Client: My target is 30S ribosomal protein S30 from Cellvibrionaceae. The site spans a strand near its N-terminus and the neighboring helix.

The target sequence is: MRSPNAIVYRDIDASQALNHTIHRKLDKLNRFCDQINSSRVVLGTPHQHSNKGKLFRAQIELGIKGQPVILHQDNASLHIAVRDLFKAAERKLKEVSGKRADHGHEKPQLDLGEDLH

My starting nanobody is: EVQLVESGGGLVQPGGSLRLSCAASRFTFRLYWMYWVRQAPGKGLEWVSEISRDGRTKKYPDSVKGRFTISRDNAKNTLYLQMNSLRPEDTAVYYCAAFYVQRGGREVLYTWYRGQGTLVTVSS

Computed backbone of the complex, before any changes:
């Protein structure tokens, strides 16, 4: 049963620009791992009291068959917290993909050493 | 489980027209803002249209304004995109998407669904 994708803004202003960014990053994660059934991104603060400046928290819950993944990142910039969150999620999902590559079907490599921008 | 199924894509010459459809099921379609997004080869998602729950508010980026028209039929649970004066740069996979916004207490919740897409190719 597939849950919807969700973005929650908790005690902070919502941003359509950030929604668009999060959707692009979620699409990229789905390309790394086709076992993601649901996602929930929560944007807020790690504490309700200001200690030494305002921090934002970006948290992701990925519904993956048999093993949910929950990660968070904190930063003074919400955009940086989101960027770092999705970098961490990408690393985590690549670990899952690596464990599944027990029999490689190796394709001939053209020139993959070059890049384009 | 929510279903959004796009159709109407295909190959068309520059200057041509296509009408995309999105059949929605297993959710209360009339409560959702609806969107068309597209993804050109090797590029990220681009928003190309949005429409309010009742169909009265429609928005477009400058890149498609005047050429694309979004519409919906809440009785048929169907979203449409009329695309006119198509250009090669309109070539993309087009996705239907649904947003539901809930406001409660100190939270704003966006719920998001996206279809599998339909390919539009604009080429001579």
């Amino acid at each position: 049963m597939r849950s919807p994708n969700a973005i929650v803004y908790r005690d902070i202003d919502a941003s359509q620009a950030l929604n668009h960014t999060i959707h692009r990053k979620l699409d990229k994660l789905n390309r790394f791992c086709d076992q993601i059934n649901s996602s929930r991104v929560v944007l807020g603060t790690p504490h309700q009291h200001s200690n030494k400046g305002k921090l934002f928290r970006a948290q992701i819950e990925l519904g993956i068959k048999g093993q949910p993944v929950i990660l968070h990142q904190d930063n003074a910039s919400l955009h940086i917290a989101v960027r770092d969150l999705f970098k961490a999620a990408e690393r985590k999902l690549k670990e899952v993909s690596g464990k599944r590559a027990d029999h490689g079907h190796e394709k001939p490599q053209l020139d993959l050493g070059e890049d384009l921008h | 489980e929510v279903q959004l199924v796009e159709s109407g894509g295909g190959l068309v010459q520059p200057g041509g027209s296509l009408r995309l459809s999105c059949a929605a099921s297993r959710f209360t379609f009339r409560l959702y803002w609806m969107y068309w997004v597209r993804q050109a080869p090797g590029k990220g998602l681009e928003w190309v249209s949005e429409i309010s729950r009742d169909g009265r508010t429609k928005k477009y980026p400058d890149s498609v304004k005047g050429r694309f028209t979004i519409s919906r039929d809440n009785a048929k649970n169907t979203l449409y995109l009329q695309m006119n004066s198509l250009r090669p740069e309109d070539t993309a996979v087009y996705y239907c998407a649904a947003f539901y916004v809930q406001r409660g207490g100190r939270e704003v919740l966006y719920t998001w669904y996206r279809g599998q897409g339909t390919l539009v190719t604009v080429s001579s």

Consultant: The structures and effects here all come from computation, not experiment. Numbering runs sequentially along each chain, without an antibody scheme.

Client: What happens with tyrosine in place of the binder's Arg106 and threonine in place of Tyr110, both in CDR3?

Consultant: This variant scores far below the start and has no reliable pose. Originally, Arg106 forms a salt bridge with target Asp11, while Tyr110 rests against target Tyr9 and Ala14. Losing the charge, the ring or both could be responsible.

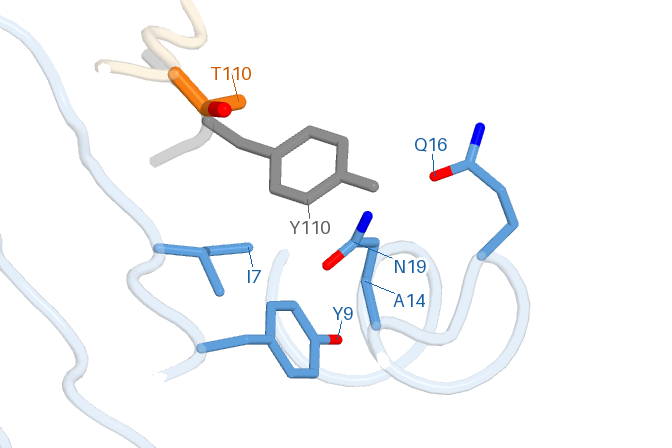
Threonine (orange) in place of Tyr110 (gray), overlaid on the earlier pose, with target Ile7, Tyr9 and Ala14 in blue. In every panel, a dashed line is a polar contact in that particular model; some don't hold up in repeat predictions, and the text doesn't count them.

Client: And histidine in place of Arg106, tryptophan in place of Glu107 and phenylalanine in place of Val108?

Consultant: Predicted affinity decreases sharply from the start, and the binder's placement is uncertain. This stretch originally pairs with the target strand through its backbone and forms salt bridges to target Arg10 and Asp11. Removing both charges may undermine that pairing.

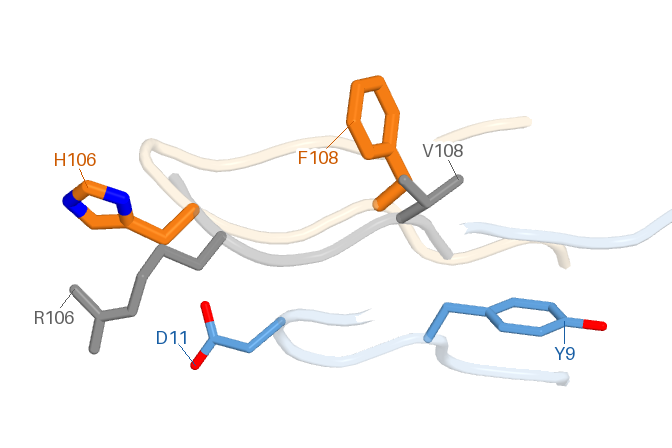
Histidine in place of Arg106 and phenylalanine in place of Val108, overlaid on the earlier pose beside target Tyr9 and Asp11.

Client: What about methionine in place of Phe99, tryptophan in place of Tyr110 and methionine in place of Thr111?

Consultant: The predicted effect is strongly negative, with no dependable pose. In the start, Phe99 lies against target His23, and Thr111 only grazes the strand. Tryptophan may be too large for the space Tyr110 fills, but its effect is not isolated.

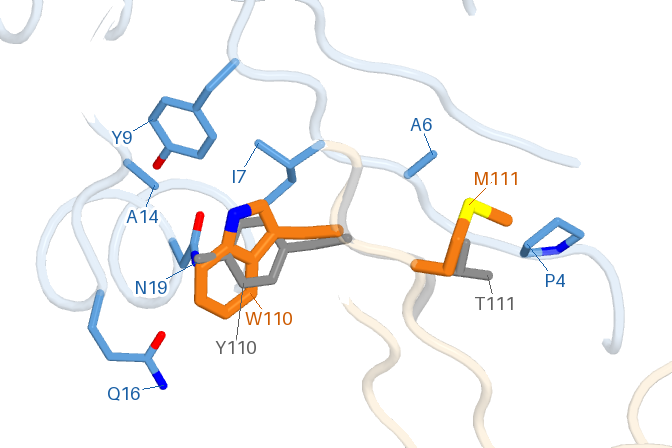
Tryptophan in place of Tyr110 and methionine in place of Thr111, near target Ala6, Tyr9 and Ala14.

Client: How about tyrosine in place of Arg106, phenylalanine in place of Thr111 and asparagine in place of Trp112?

Consultant: It scores far below the start. The new contacts are uncertain, but it gives up the charge facing target Asp11 and the ring lying against target Asn5 and His23.

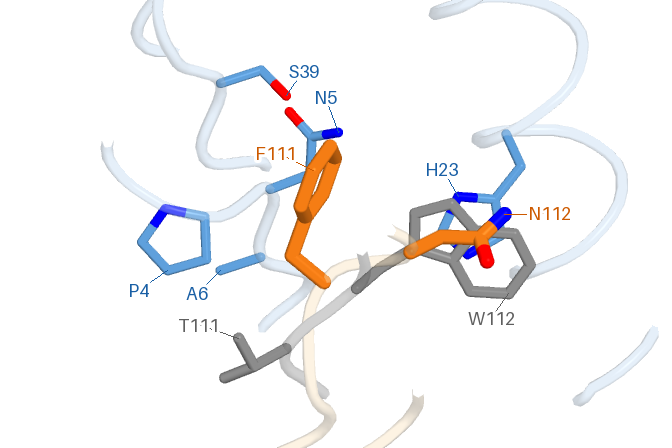
Asparagine in place of Trp112 and phenylalanine in place of Thr111, overlaid on the earlier pose near target Asn5, Ala6 and His23.

Client: And tyrosine in place of Phe99, glutamate in place of Leu109 and phenylalanine in place of Tyr110?

Consultant: Predicted affinity increases, making this the best design so far, and all three mutations carry forward. Where Leu109 only brushes the target, Glu109 lies against its Ala6 and Val8 and forms a salt bridge with its Arg40. Tyr99 adds a hydrogen bond to target His23, which framework Trp47 now also contacts. Phe110 keeps tyrosine's contacts. The new polar pairings plausibly help, though no single mutation can take the credit.

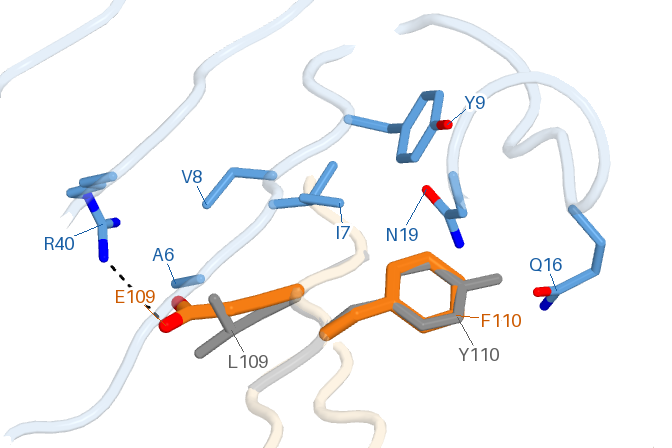
Phenylalanine in place of Tyr110 and glutamate in place of Leu109, with target Val8, Tyr9 and Arg40.

Client: What of aspartate in place of Glu50 in CDR2, lysine in place of Tyr99 and glycine in place of Phe110?

Consultant: The combination is predicted to destabilize the complex greatly, leaving no trustworthy pose. Aspartate may be too short to keep Glu50's hydrogen bond to target His20, and the rings against target His23 and Tyr9 are both gone.

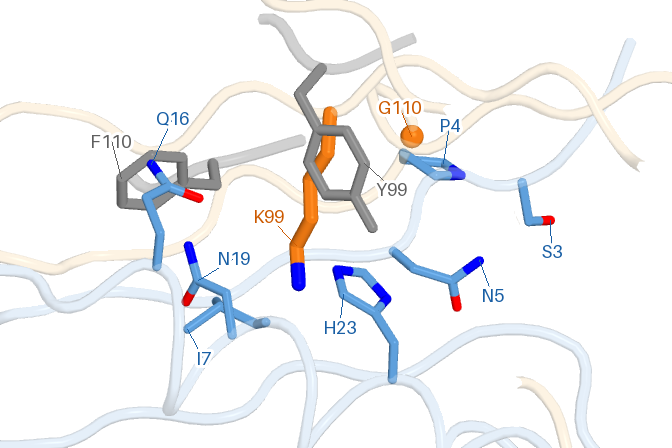
Glycine in place of Phe110 and lysine in place of Tyr99, overlaid on the earlier pose near target Ile7, Asn19 and His23.

Client: What does leucine do in place of both Glu109 and Thr111?

Consultant: It scores about level with the best design so far and is not kept. Leu109 loses the salt bridge to target Arg40 and most of its packing, while Leu111 settles against target Ala6. The loss and gain may cancel.

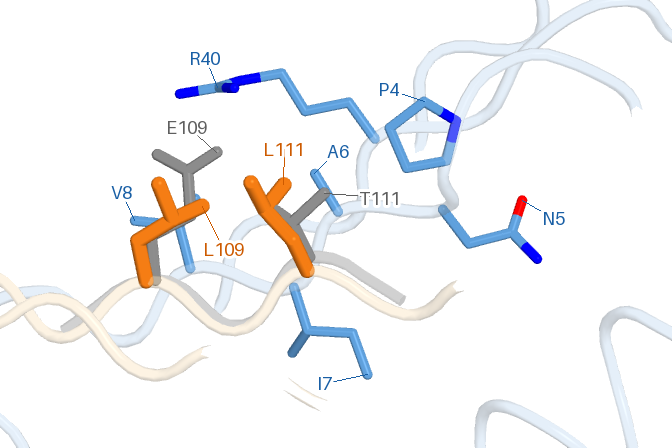
Leucine in place of both Glu109 and Thr111, with target Ala6, Val8 and Arg40.

Client: And histidine in place of Arg106 with glutamine in place of Trp112?

Consultant: Predicted affinity is essentially unchanged, so neither carries forward. His106 trades the salt bridge with target Asp11 for a hydrogen bond. Gln112 loses packing against target Asn5 and Leu26 but hydrogen-bonds to His23, and the binder shifts. The new bonds may offset the losses.

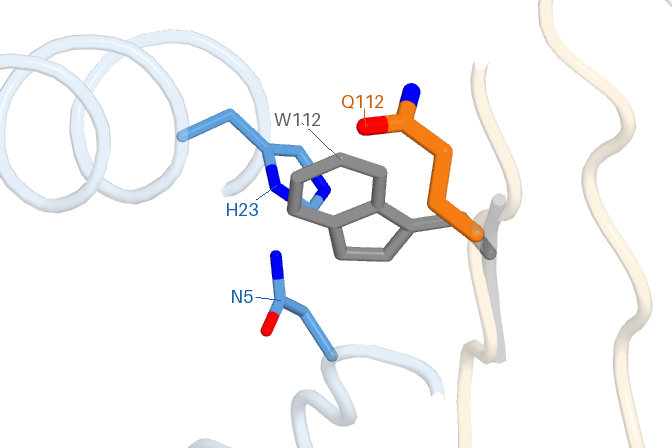
Glutamine in place of Trp112 near target Asn5 and His23, with the old binder overlaid on the new pose.

Client: How about leucine in place of Tyr99, tyrosine in place of Val108 and tryptophan in place of Glu109?

Consultant: The predicted effect is negative, and the pose is unresolved. Leucine cannot supply Tyr99's hydrogen bond to target His23, nor tryptophan the salt bridge to target Arg40, so either loss may contribute.

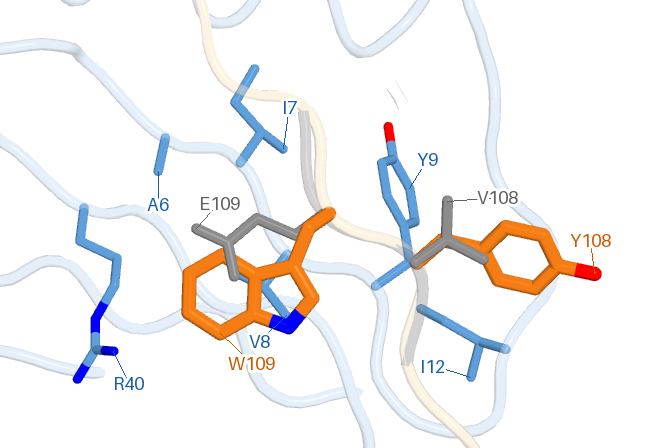
Tryptophan in place of Glu109 and tyrosine in place of Val108, near target Val8, Tyr9 and Arg40.

Client: What about isoleucine in place of Thr111 and leucine in place of Trp112?

Consultant: This variant scores far above the best design so far and replaces it, so both mutations carry forward. Ile111 nestles against target Ala6, which threonine hardly reaches. Leu112 keeps contact with target His23 but gives up Asn5, including a backbone hydrogen bond, and Leu26.

Along the helix, the binder's Tyr35 gains packing against target His20, and Tyr99 gains it against target Gln16 and Asn19 while losing its hydrogen bond to His23. Together, the mutations may let the binder sit more snugly on the helix.

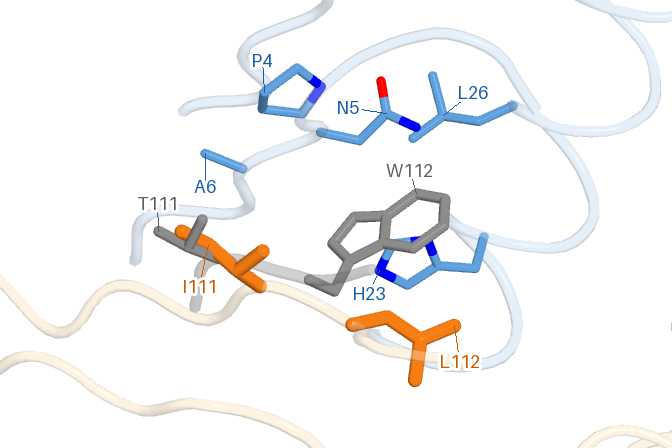
Leucine in place of Trp112 and isoleucine in place of Thr111, with target Asn5, Ala6 and His23.

Client: And glutamate in place of Tyr99, aspartate in place of Glu107 and leucine in place of Phe110?

Consultant: Predicted affinity decreases. Tyr99 spans target Gln16, Asn19, His20 and His23, whereas Glu99 finds no lasting partner. Leu110 keeps target Tyr9 but loses Ala14 and Asn19, and Asp107 retains the salt bridge to target Arg10 but loses Val8. The binder's Tyr35 also lets go, so reduced contact with the helix is a likely cause.

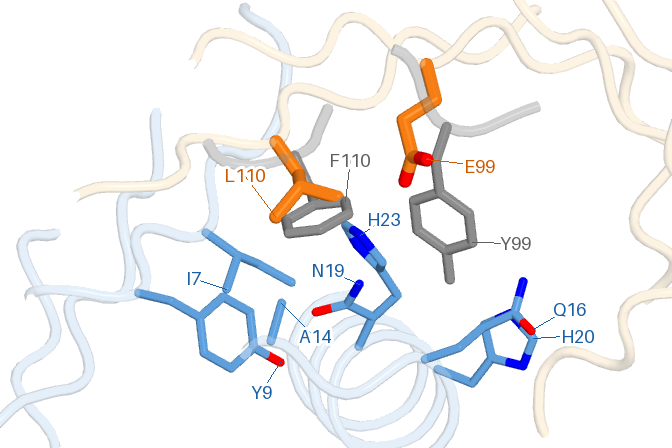
Leucine in place of Phe110 and glutamate in place of Tyr99, with target Tyr9, Asn19 and His20.

Client: What of threonine in place of Tyr99, lysine in place of Phe110 and asparagine in place of Leu112?

Consultant: These are predicted to destabilize the complex severely, and no convincing pose emerges. Three side chains that cover the target from Tyr9 across to His23 become small and polar or charged, probably sacrificing nonpolar packing.

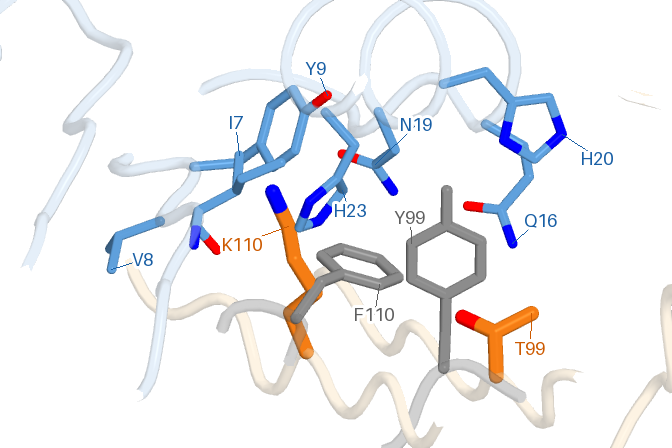
Lysine in place of Phe110 and threonine in place of Tyr99, overlaid on the earlier pose near target Tyr9, Asn19 and His23.

Client: And histidine in place of Tyr35 in CDR1, serine in place of Tyr99 and threonine in place of Phe110?

Consultant: That scores far below the best design so far, with no reliable placement. Before the change, Tyr35 hydrogen-bonds to target Gln16, Tyr99 does so to target His20, and Phe110 spans strand and helix. The smaller replacements probably cannot reach as far.

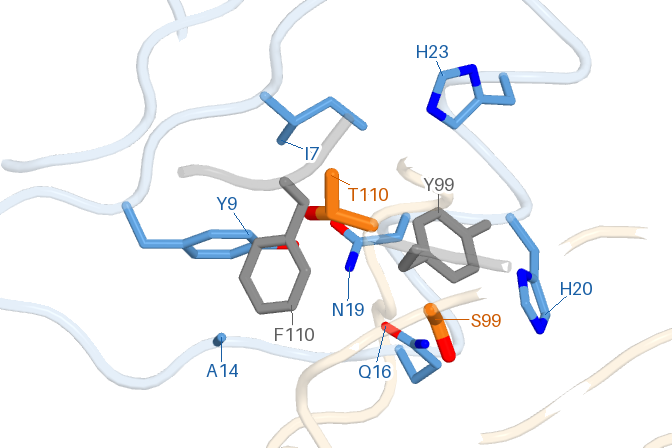
Threonine in place of Phe110 and serine in place of Tyr99, overlaid on the earlier pose near target Tyr9, Gln16 and His20.

Client: How about leucine in place of Tyr99, with tyrosine in place of both Phe110 and Leu112?

Consultant: The predicted effect is negative. Leu99 makes no persistent contact, Tyr110 lacks phenylalanine's contact with target Asn19, and the binder's Tyr35 loses target Gln16 and His20. Tyr112 restores a backbone hydrogen bond to target Asn5, apparently too little to make up for the helix.

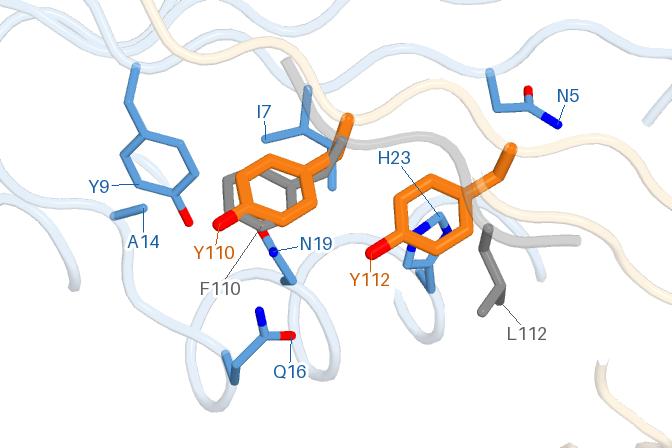
Tyrosine in place of both Phe110 and Leu112, with target Asn5, Tyr9 and His23.

Client: What about tyrosine in place of Gln102 and threonine in place of Val108?

Consultant: The predicted effect is neutral, and neither is kept. Position 102 has no consistent target contact either way. Position 108 bonds to target Tyr9 backbone to backbone, which threonine does just as valine does.

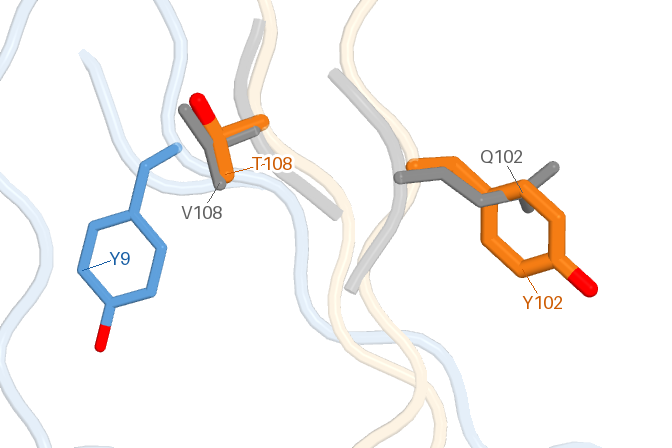
Threonine in place of Val108 and tyrosine in place of Gln102, with target Tyr9.

Client: And tyrosine in place of Arg106 with tryptophan in place of Val108?

Consultant: This scores below the best design so far. The backbone bonds to target Asp11 and Tyr9 survive, but the salt bridge to Asp11 disappears. Unlike histidine, Tyr106 offers no replacement hydrogen bond, which may matter, although tryptophan's bulk could also contribute.

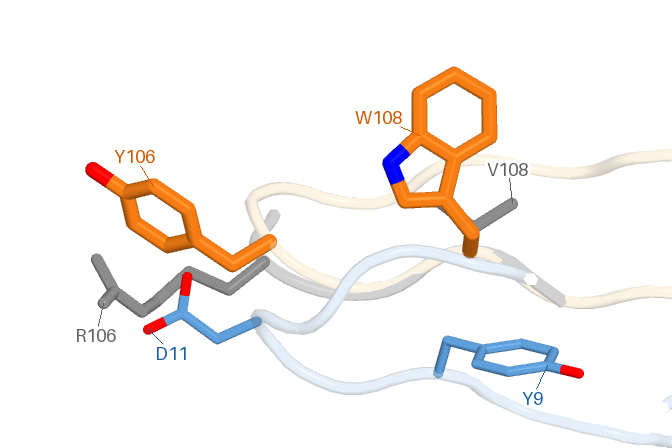
Tyrosine in place of Arg106 and tryptophan in place of Val108, with target Tyr9 and Asp11.

Client: What happens with histidine in place of Arg106 and arginine in place of Glu107?

Consultant: Predicted affinity decreases steeply. Glu107's salt bridge with target Arg10 gives way to a positive charge near target Arg10 and Arg40, and some helix contacts rearrange. His106 again hydrogen-bonds to target Asp11. Since that histidine also appears in a neutral variant, repulsion at 107 is the likelier cause.

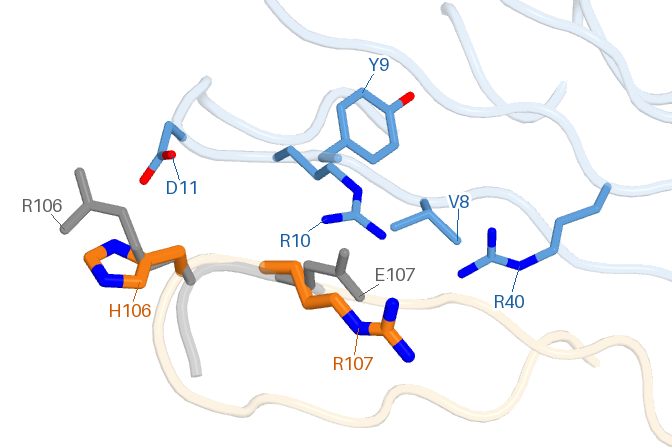
Arginine in place of Glu107 and histidine in place of Arg106, with target Arg10, Asp11 and Arg40.

Client: Which design is best overall?

Consultant: The one carrying Tyr99, Glu109, Phe110, Ile111 and Leu112. It scores far above the start, and its interface is predicted with moderate confidence.

Its sequence is: EVQLVESGGGLVQPGGSLRLSCAASRFTFRLYWMYWVRQAPGKGLEWVSEISRDGRTKKYPDSVKGRFTISRDNAKNTLYLQMNSLRPEDTAVYYCAAYYVQRGGREVEFILYRGQGTLVTVSS

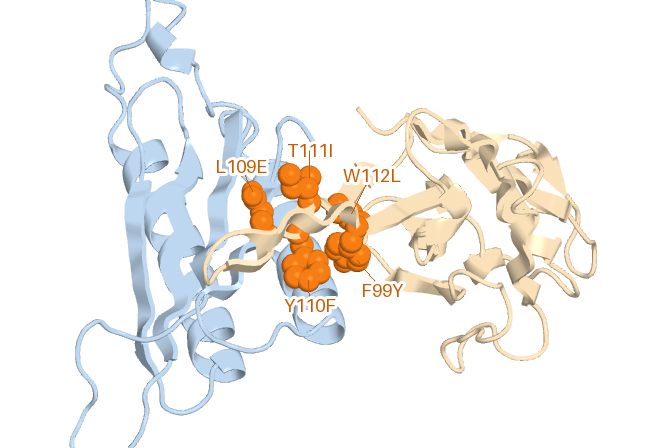
The whole final complex, with the target pale blue, the binder pale orange and the side chains changed from the start as orange spheres.

Client: So what does this target want from a binder?

Consultant: The predictions favor a CDR3 that pairs with the target strand, with backbone bonds from positions 106, 108 and 110 to target Asp11, Tyr9 and Ile7. They also favor complementary charges there: Arg106 facing target Asp11, Glu107 facing target Arg10 and Glu109 facing target Arg40.

Toward the helix, they favor tyrosines at binder positions 35 and 99, with phenylalanine at 110 bridging to the strand. Aliphatic Ile111 and Leu112, as a pair, suit target Ala6 and His23. The binder's framework adds support, with Trp47 against target His20 and His23, and Gln39 and Leu45 at target Asp27.

They argue against a positive charge at 107, small or charged replacements at 99 and 110, and possibly bulky aromatics at 108. Because every variant combines mutations, these preferences for single positions remain inferences.